Biochemist: What surface does this nanobody cover on its target, a response regulator receiver domain-containing protein from Paraburkholderia?

Target: MIAVIDDDASVREAVKSLITSQGLPVRSYSSAEQFLASSDFHLVTCVVTDIKLEGMSGMQLQHYLRAARCPAPVILMTAYFDESTRGEATAHGAAAYLVKPFSGAELLGEIEKALSSRESP

Starting nanobody: QVQLVESGGGLVQAGGSLRLSCAASGSISRVNRMGWYRQAPGKQRELVATIDNFGIINYADSVKGRFTISRDNAKNTVYLQMNSLKPEDTAVYYCRHEDFTEYSSTSYWGQGTQVTVSS

Here is the predicted structure of the unmutated complex.
Amino acid sequence: MIAVIDDDASVREAVKSLITSQGLPVRSYSSAEQFLASSDFHLVTCVVTDIKLEGMSGMQLQHYLRAARCPAPVILMTAYFDESTRGEATAHGAAAYLVKPFSGAELLGEIEKALSSRESP
Amino acid sequence: QVQLVESGGGLVQAGGSLRLSCAASGSISRVNRMGWYRQAPGKQRELVATIDNFGIINYADSVKGRFTISRDNAKNTVYLQMNSLKPEDTAVYYCRHEDFTEYSSTSYWGQGTQVTVSS
């Protein structure tokens, strides 16, 4: 299951619909805390999250998942390009860093790459 | 359900300090976020600071470096240490407690405590 996290309901639903249109299982969340409230968050196959969230940010979520040894690749979305933030995301192993607006093809391509590179038995 | 008890407000001179506390009781979810919002007369309520059960903290730009949020998880209590207070900090301060499930979130609000900063 792919997790989509964005506090903007319009973006959240648009991304969810796009992923659903490819026949991929997806669930959406309005916050990182809501996502982490799932007892099965370790079983997600990919996380697509906005960086700017109320409460825990997408960058902080990435750090948490890595510390919790969750193997899911993380794709970060942002409204603003920031080289320092991109460098930090890459250094901590983000699967992708996407600046809004991005095309559906761009997002789906990054998801497919992340899923195919996932190390899982 | 969650119930909130706020305390620590009052009148203070500019440059002074106050410490707010908010104790949560009832059915508290494993994943939650507590924080403080404030509302001055004639203005909309605004975020001041939040802290979740993972220790993730956020501050409004207007209070960074002056206010410190902390929590005692054993007591389900959040504290706001307010230093270098300014007259513009005058407002009713509301504690917020958000409980998260994988399907939804629910917010609970305190009754508010008045903070008045005189010049």

Structural biologist: It covers a helical stretch bearing the target's E33, Q34, L36 and A37, plus R27 on a strand, S38 and E54 to M56 in loops, and Q60 and Y64 on another helix. Numbering runs sequentially along each chain. All structures and binding outcomes here are computed, not measured.

Biochemist: The starting design is our reference, and every mutation is in the nanobody. What does N58T do in round one?

Structural biologist: It gives a poorer predicted binder. N58, in CDR2, hydrogen-bonds to the backbone of the target's G55, whereas threonine only rests against that residue. Its branched side chain may fit awkwardly there.

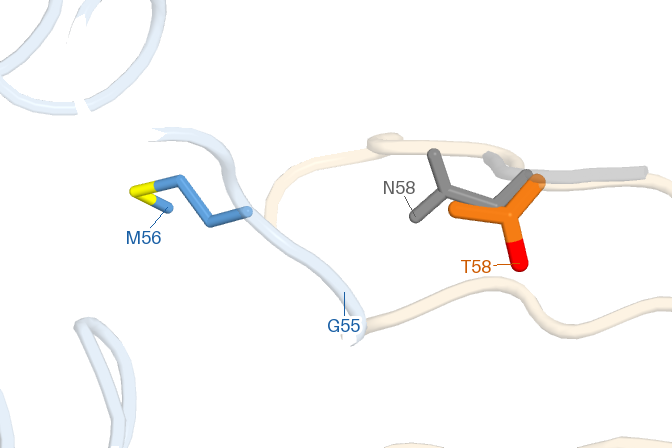
N58T near the target's G55 and M56, with the old side chain gray, the new one orange and target residues blue. These views use one predicted model apiece and draw its polar contacts as dashes; the text follows the consensus of the predictions, so the two can differ.

Biochemist: What about V31Y+T101S?

Structural biologist: That variant is expected to be a much weaker binder. V31 in CDR1 sits against the target's E33 and A37, while T101 in CDR3 just grazes Q34 and A37. No reliable complex emerges. Tyrosine may be too bulky, but this round cannot separate the mutations.

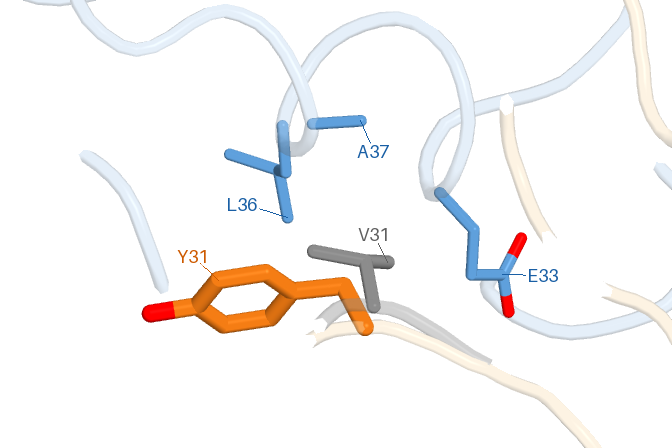
V31Y, overlaid on the reference pose, with the target's E33, L36 and A37.

Biochemist: And D52E, in CDR2?

Structural biologist: The result is a poorer predicted binder. Both acids lie against the target's E33, so lengthening the side chain probably leaves the charge repulsion unrelieved. The nanobody's V31 gains contact with L36, but its R33 loses touch with the target's E54 and G55, including a hydrogen bond to the E54 backbone.

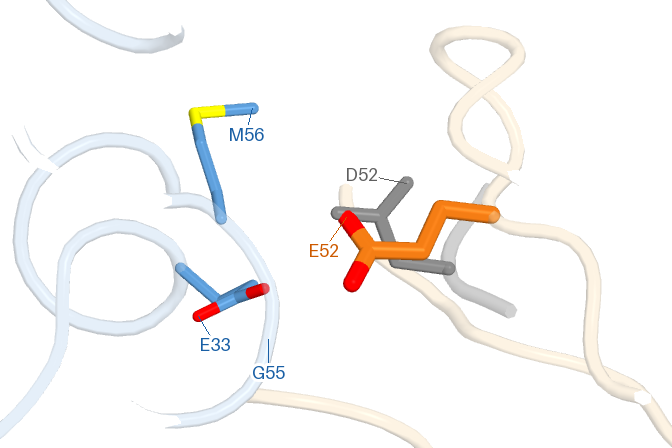
D52E with the target's E33, G55 and M56.

Biochemist: How does E102V fare?

Structural biologist: Expect a far weaker binder. E102 in CDR3 forms a salt bridge with the target's R27, hydrogen-bonds to S38 and uses its backbone to bond to Q34. Valine offers neither charge nor side-chain hydrogen bonds, which plausibly explains why the variant has no dependable placement.

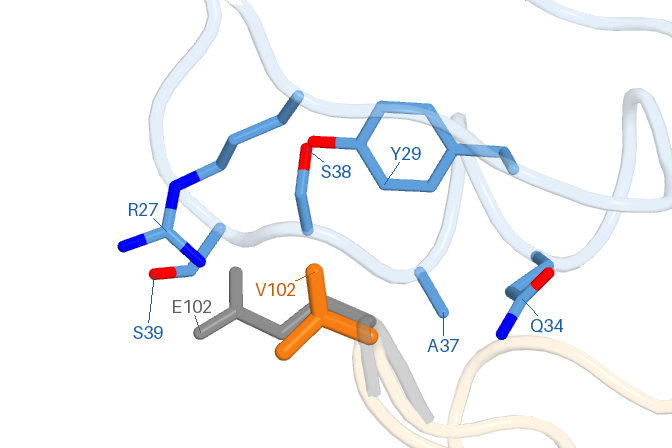
E102V with the target's R27, Q34 and S38.

Biochemist: What happens with V31F?

Structural biologist: It is a much poorer predicted binder, with no trustworthy docking. Here the mutation stands alone. Valine fits against the target's helix at E33 and A37, and I infer that there is too little room for an aromatic ring, which would also fit the tyrosine result.

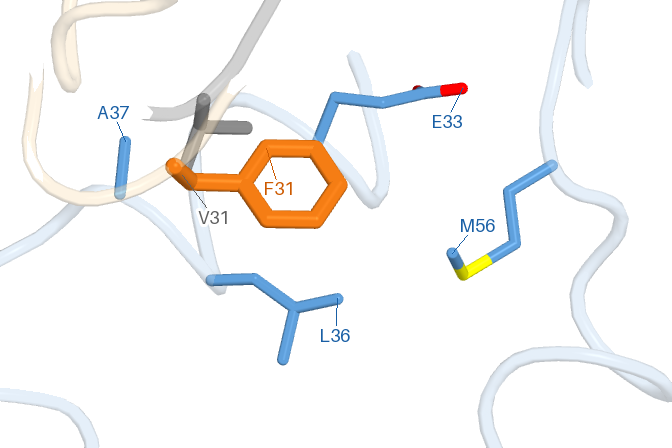
V31F with the target's E33, L36 and A37.

Biochemist: Next comes R30Y+S104T.

Structural biologist: The pair is expected to make a far weaker binder. R30 in CDR1 leans on the target's A37 and hydrogen-bonds to its backbone, while S104 in CDR3 only brushes Q34. The variant's position is uncertain. Losing arginine's long, flexible hydrogen-bond donor is the likelier cause, though it isn't isolated.

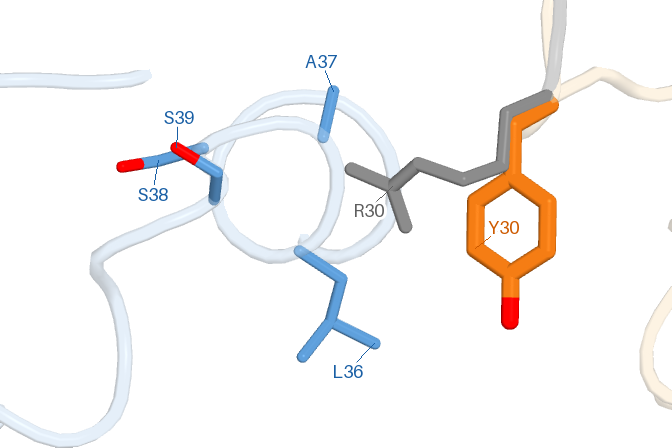
R30Y, overlaid on the reference pose, with the target's L36, A37 and S38.

Biochemist: What does I56V do?

Structural biologist: Predicted binding is essentially unchanged, and the reference stays. I56 in CDR2 touches the target's M56 and Q60, and the shorter valine keeps only M56. Nonpolar contact with the methionine seems sufficient from this position.

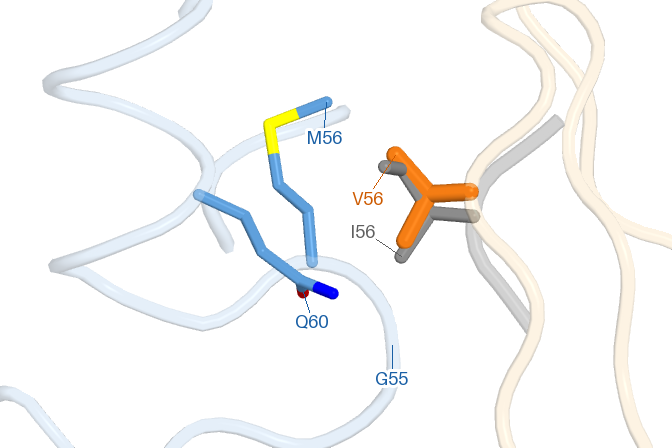
I56V with the target's M56 and Q60.

Biochemist: And D52V+F100P together?

Structural biologist: They yield a much poorer predicted binder. D52 sits by the target's E33, and F100 in CDR3 lies across E33 and Q34. Valine removes a like charge, but proline removes a broad ring and constrains the loop. With no credible arrangement to inspect, either could be responsible.

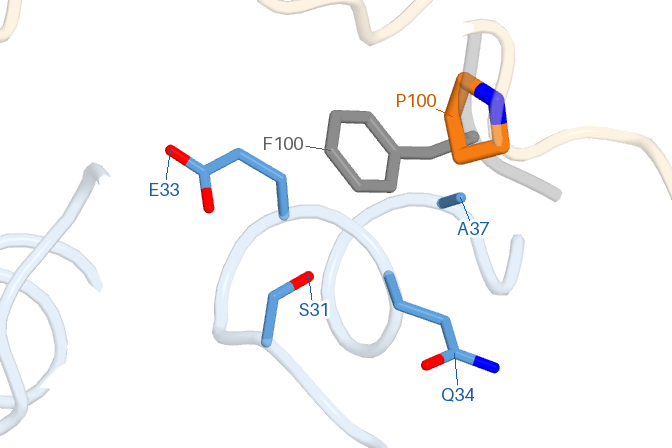
F100P, overlaid on the reference pose, with the target's E33 and Q34.

Biochemist: How about N58S?

Structural biologist: This is about as good a predicted binder as the reference, which we keep. Serine hardly reaches the target's G55, so asparagine's hydrogen bond there looks dispensable. Threonine's setback therefore may come from its shape, though the contacts don't establish that.

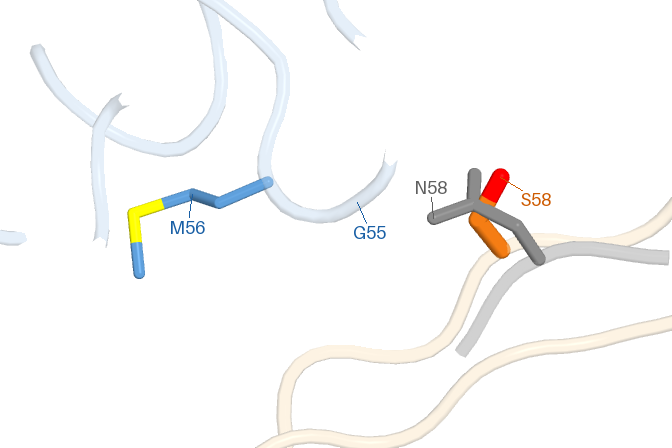
N58S with the target's G55 and M56.

Biochemist: What comes of N58Q+F100A?

Structural biologist: A far weaker binder is expected, and no convincing complex forms. Glutamine lengthens the side chain that bonded to the target's G55, while alanine strips away the ring covering E33 and Q34. Since position 58 tolerates serine, I suspect F100A, but glutamine could have problems of its own.

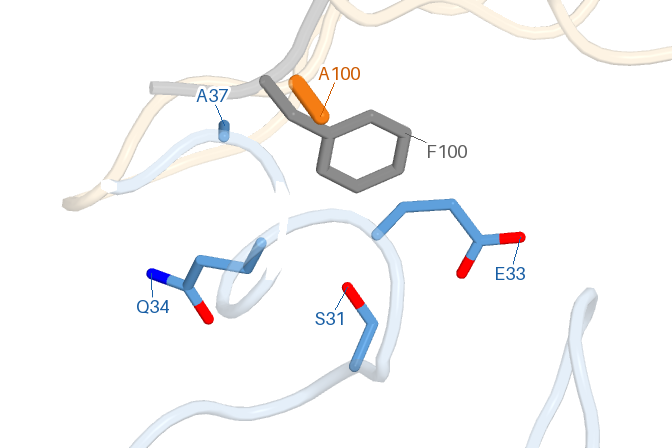
F100A with the target's E33, Q34 and A37.

Biochemist: Then R33Y+F100L?

Structural biologist: That is a much poorer predicted binder. The nanobody's R33, in CDR1, makes a salt bridge with the target's E33, bonds to the E54 backbone and touches G55. Tyrosine gives up the positive charge suited to this acidic patch, and leucine replaces the flat ring over E33 and Q34. The docking becomes unreliable, and the cause could be either or both.

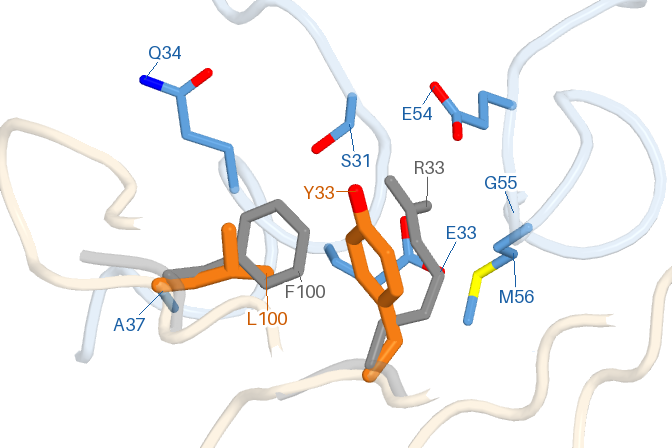
R33Y+F100L, overlaid on the reference pose, with the target's E33, Q34, E54 and G55.

Biochemist: What does E102F give?

Structural biologist: It is expected to be a much weaker binder, without a well-defined pose. Like valine, phenylalanine cannot pair with the target's R27 or hydrogen-bond to S38. Small and large hydrophobes fare alike, suggesting that this spot depends on glutamate's polar chemistry.

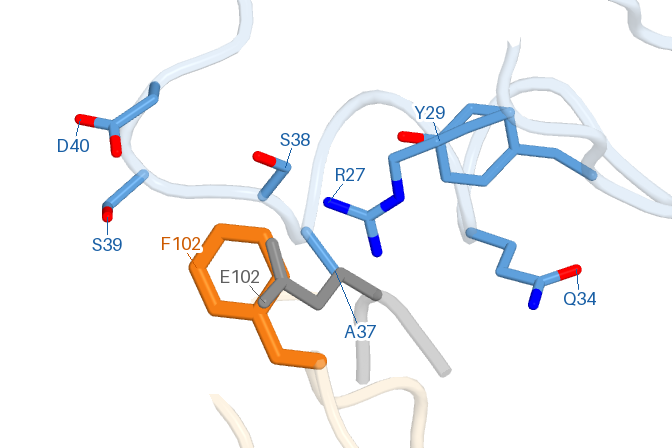
E102F, overlaid on the reference pose, with the target's R27, Y29 and S38.

Biochemist: And I56L+F100T?

Structural biologist: The combination makes a far poorer predicted binder, which cannot be placed with confidence. Leucine reshapes the side chain facing the target's M56 and Q60, and threonine offers E33 and Q34 much less surface than phenylalanine. Every F100 replacement so far accompanies a large drop, but always alongside another mutation.

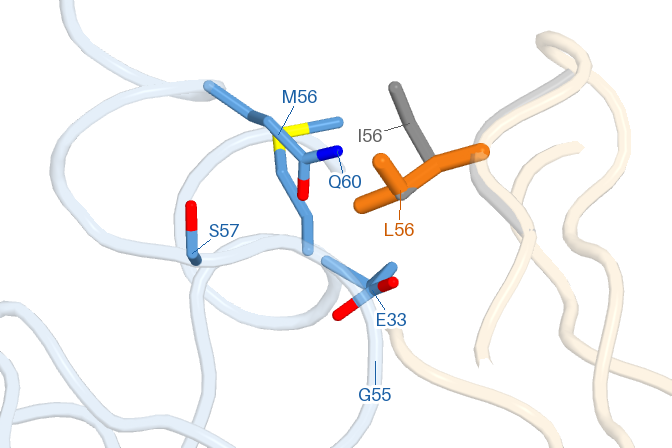
I56L, overlaid on the reference pose, with the target's M56 and Q60.

Biochemist: What about F54V, in CDR2?

Structural biologist: We should expect a much weaker binder. F54 nestles against the target's L36, M56 and Y64, a hydrophobic patch well suited to an aromatic ring. Valine is probably too short to span it, and the variant finds no reliable seat.

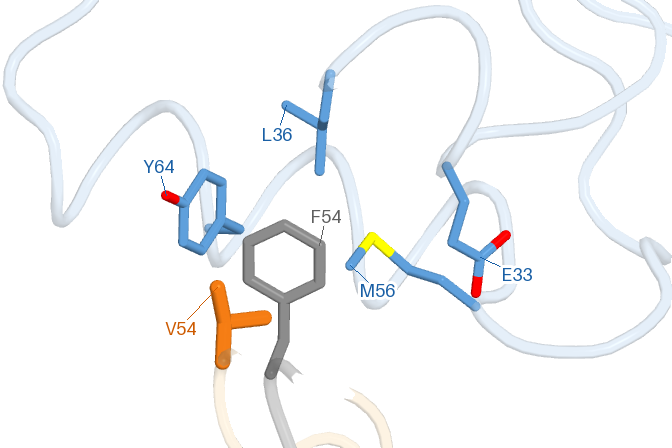
F54V with the target's L36, M56 and Y64.

Biochemist: And F54W?

Structural biologist: It too is a far poorer predicted binder, with its placement unresolved. Tryptophan is aromatic, but its larger ring system may not fit among the target's L36, M56 and Y64. Shape seems to matter here as well as hydrophobicity.

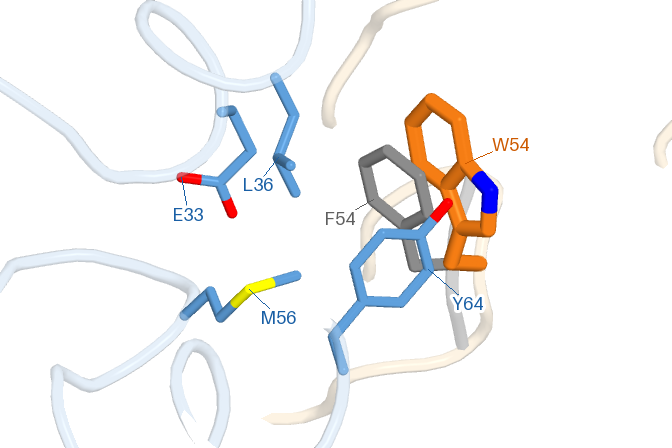
F54W, overlaid on the reference pose, with the target's L36, M56 and Y64.

Biochemist: How does D52H fare?

Structural biologist: It is a better predicted binder and becomes the reference. Where aspartate put a negative charge beside the target's E33, histidine hydrogen-bonds to it and also touches M56. Swapping repulsion for a bond is the likely benefit. Elsewhere, the nanobody's N58 gains a hydrogen bond to Q60, and E102 meets Y29. Its R33 loses the E54 and G55 contacts, just as with D52E, so that loss alone cannot explain the glutamate result.

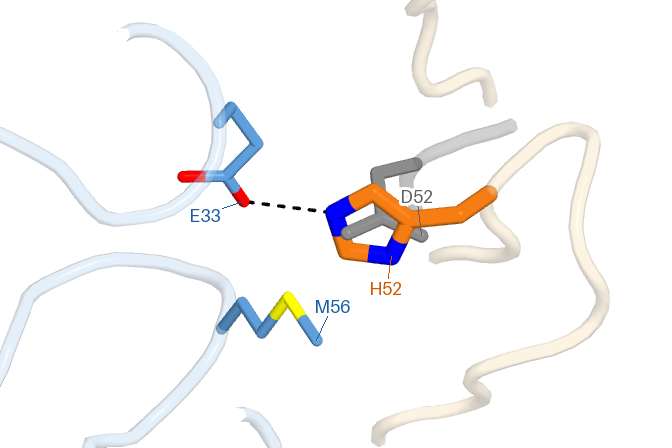
D52H with the target's E33 and M56.

Biochemist: With D52H carried forward, what does F54L+S104G do?

Structural biologist: This variant is expected to be a far weaker binder than the new reference. Leucine keeps the target's Y64 but loses L36 and M56, and the nanobody's E102 loses Y29. Position 104 skims Q34 whether serine or glycine. Incomplete coverage of the hydrophobic patch is a plausible cause, although glycine could also loosen CDR3.

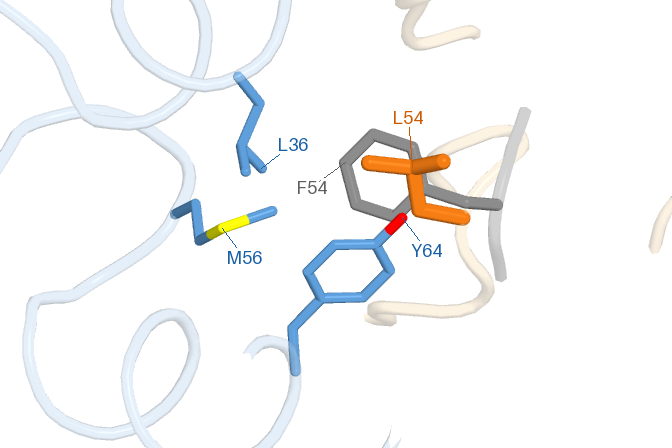
F54L with the target's L36, M56 and Y64.

Biochemist: What about S29F+E98T?

Structural biologist: The pair gives a better predicted binder, so the reference now carries both along with D52H. Neither position 29 in CDR1 nor 98 in CDR3 consistently touches the target, before or after, so contacts don't explain the gain. E98 lies near the target's like-charged E54 in the starting design, making charge relief conceivable, but neither mutation can be credited alone.

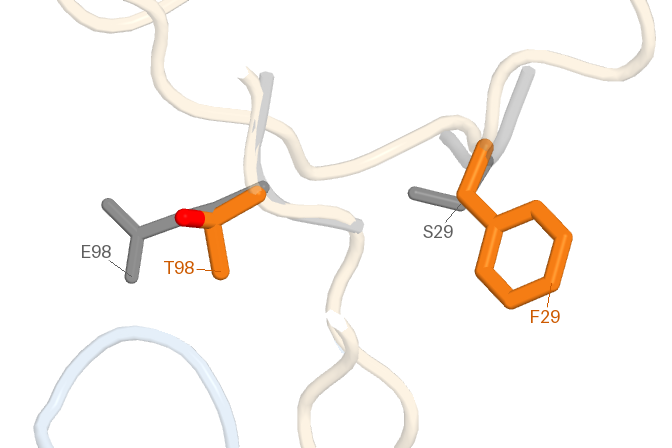
S29F+E98T, with no target residue near enough to be drawn.

Biochemist: And F54N+Y103F on that reference?

Structural biologist: It is a poorer predicted binder, and the reference stands. Asparagine retains the target's Y64 but gives up L36 and M56, while position 103 in CDR3 only grazes Q34 with either ring. Lost hydrophobic contact is the likely cost. The drop is smaller than with leucine, but the references and accompanying mutations differ, so we cannot rank those replacements.

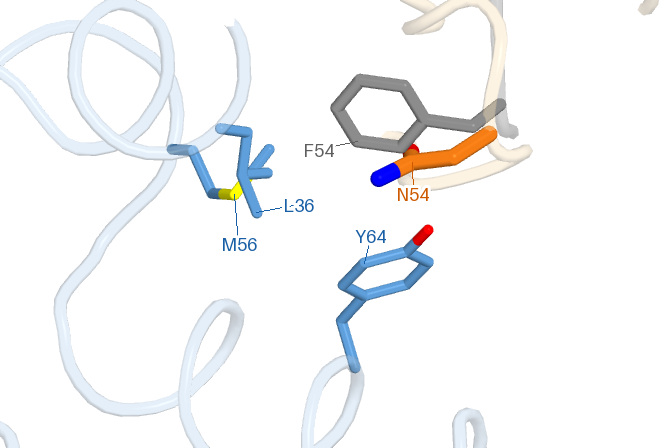
F54N with the target's L36, M56 and Y64.

Biochemist: Which design comes out best overall?

Structural biologist: The one carrying S29F+D52H+E98T. It is a far better predicted binder than the start, and its interface is confidently modelled.

Final nanobody: QVQLVESGGGLVQAGGSLRLSCAASGSIFRVNRMGWYRQAPGKQRELVATIHNFGIINYADSVKGRFTISRDNAKNTVYLQMNSLKPEDTAVYYCRHTDFTEYSSTSYWGQGTQVTVSS

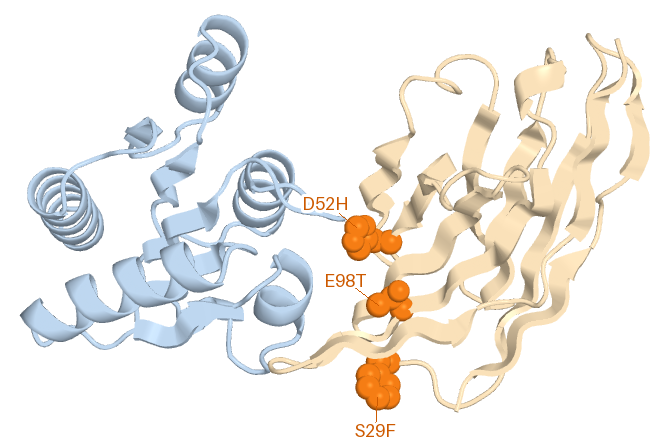
The whole final complex, with the target pale blue, the nanobody pale orange and the side chains changed from the start as orange spheres.

Biochemist: So what does this target want from a binder?

Structural biologist: The predictions favor phenylalanine at nanobody position 54, spanning the target's L36, M56 and Y64, and glutamate at 102, pairing with R27. Around the target's E33, they favor a hydrogen-bonding histidine at 52 and a compact valine at 31.

The final model also has the nanobody's R33 salt-bridged to E33, F100 lying against E33, and R30 bonded to the backbone of L36 and A37. These look worth keeping, though each is mutated only in a pair. F29 and T98 are favored together, for unclear reasons.

There is some latitude, at least in the starting design, for valine at 56 beside the target's M56 and serine at 58 beside G55. The predictions argue against threonine at 58, an acid at 52, aromatic bulk at 31, hydrophobes at 102, and either shrinking or enlarging the side chain at 54.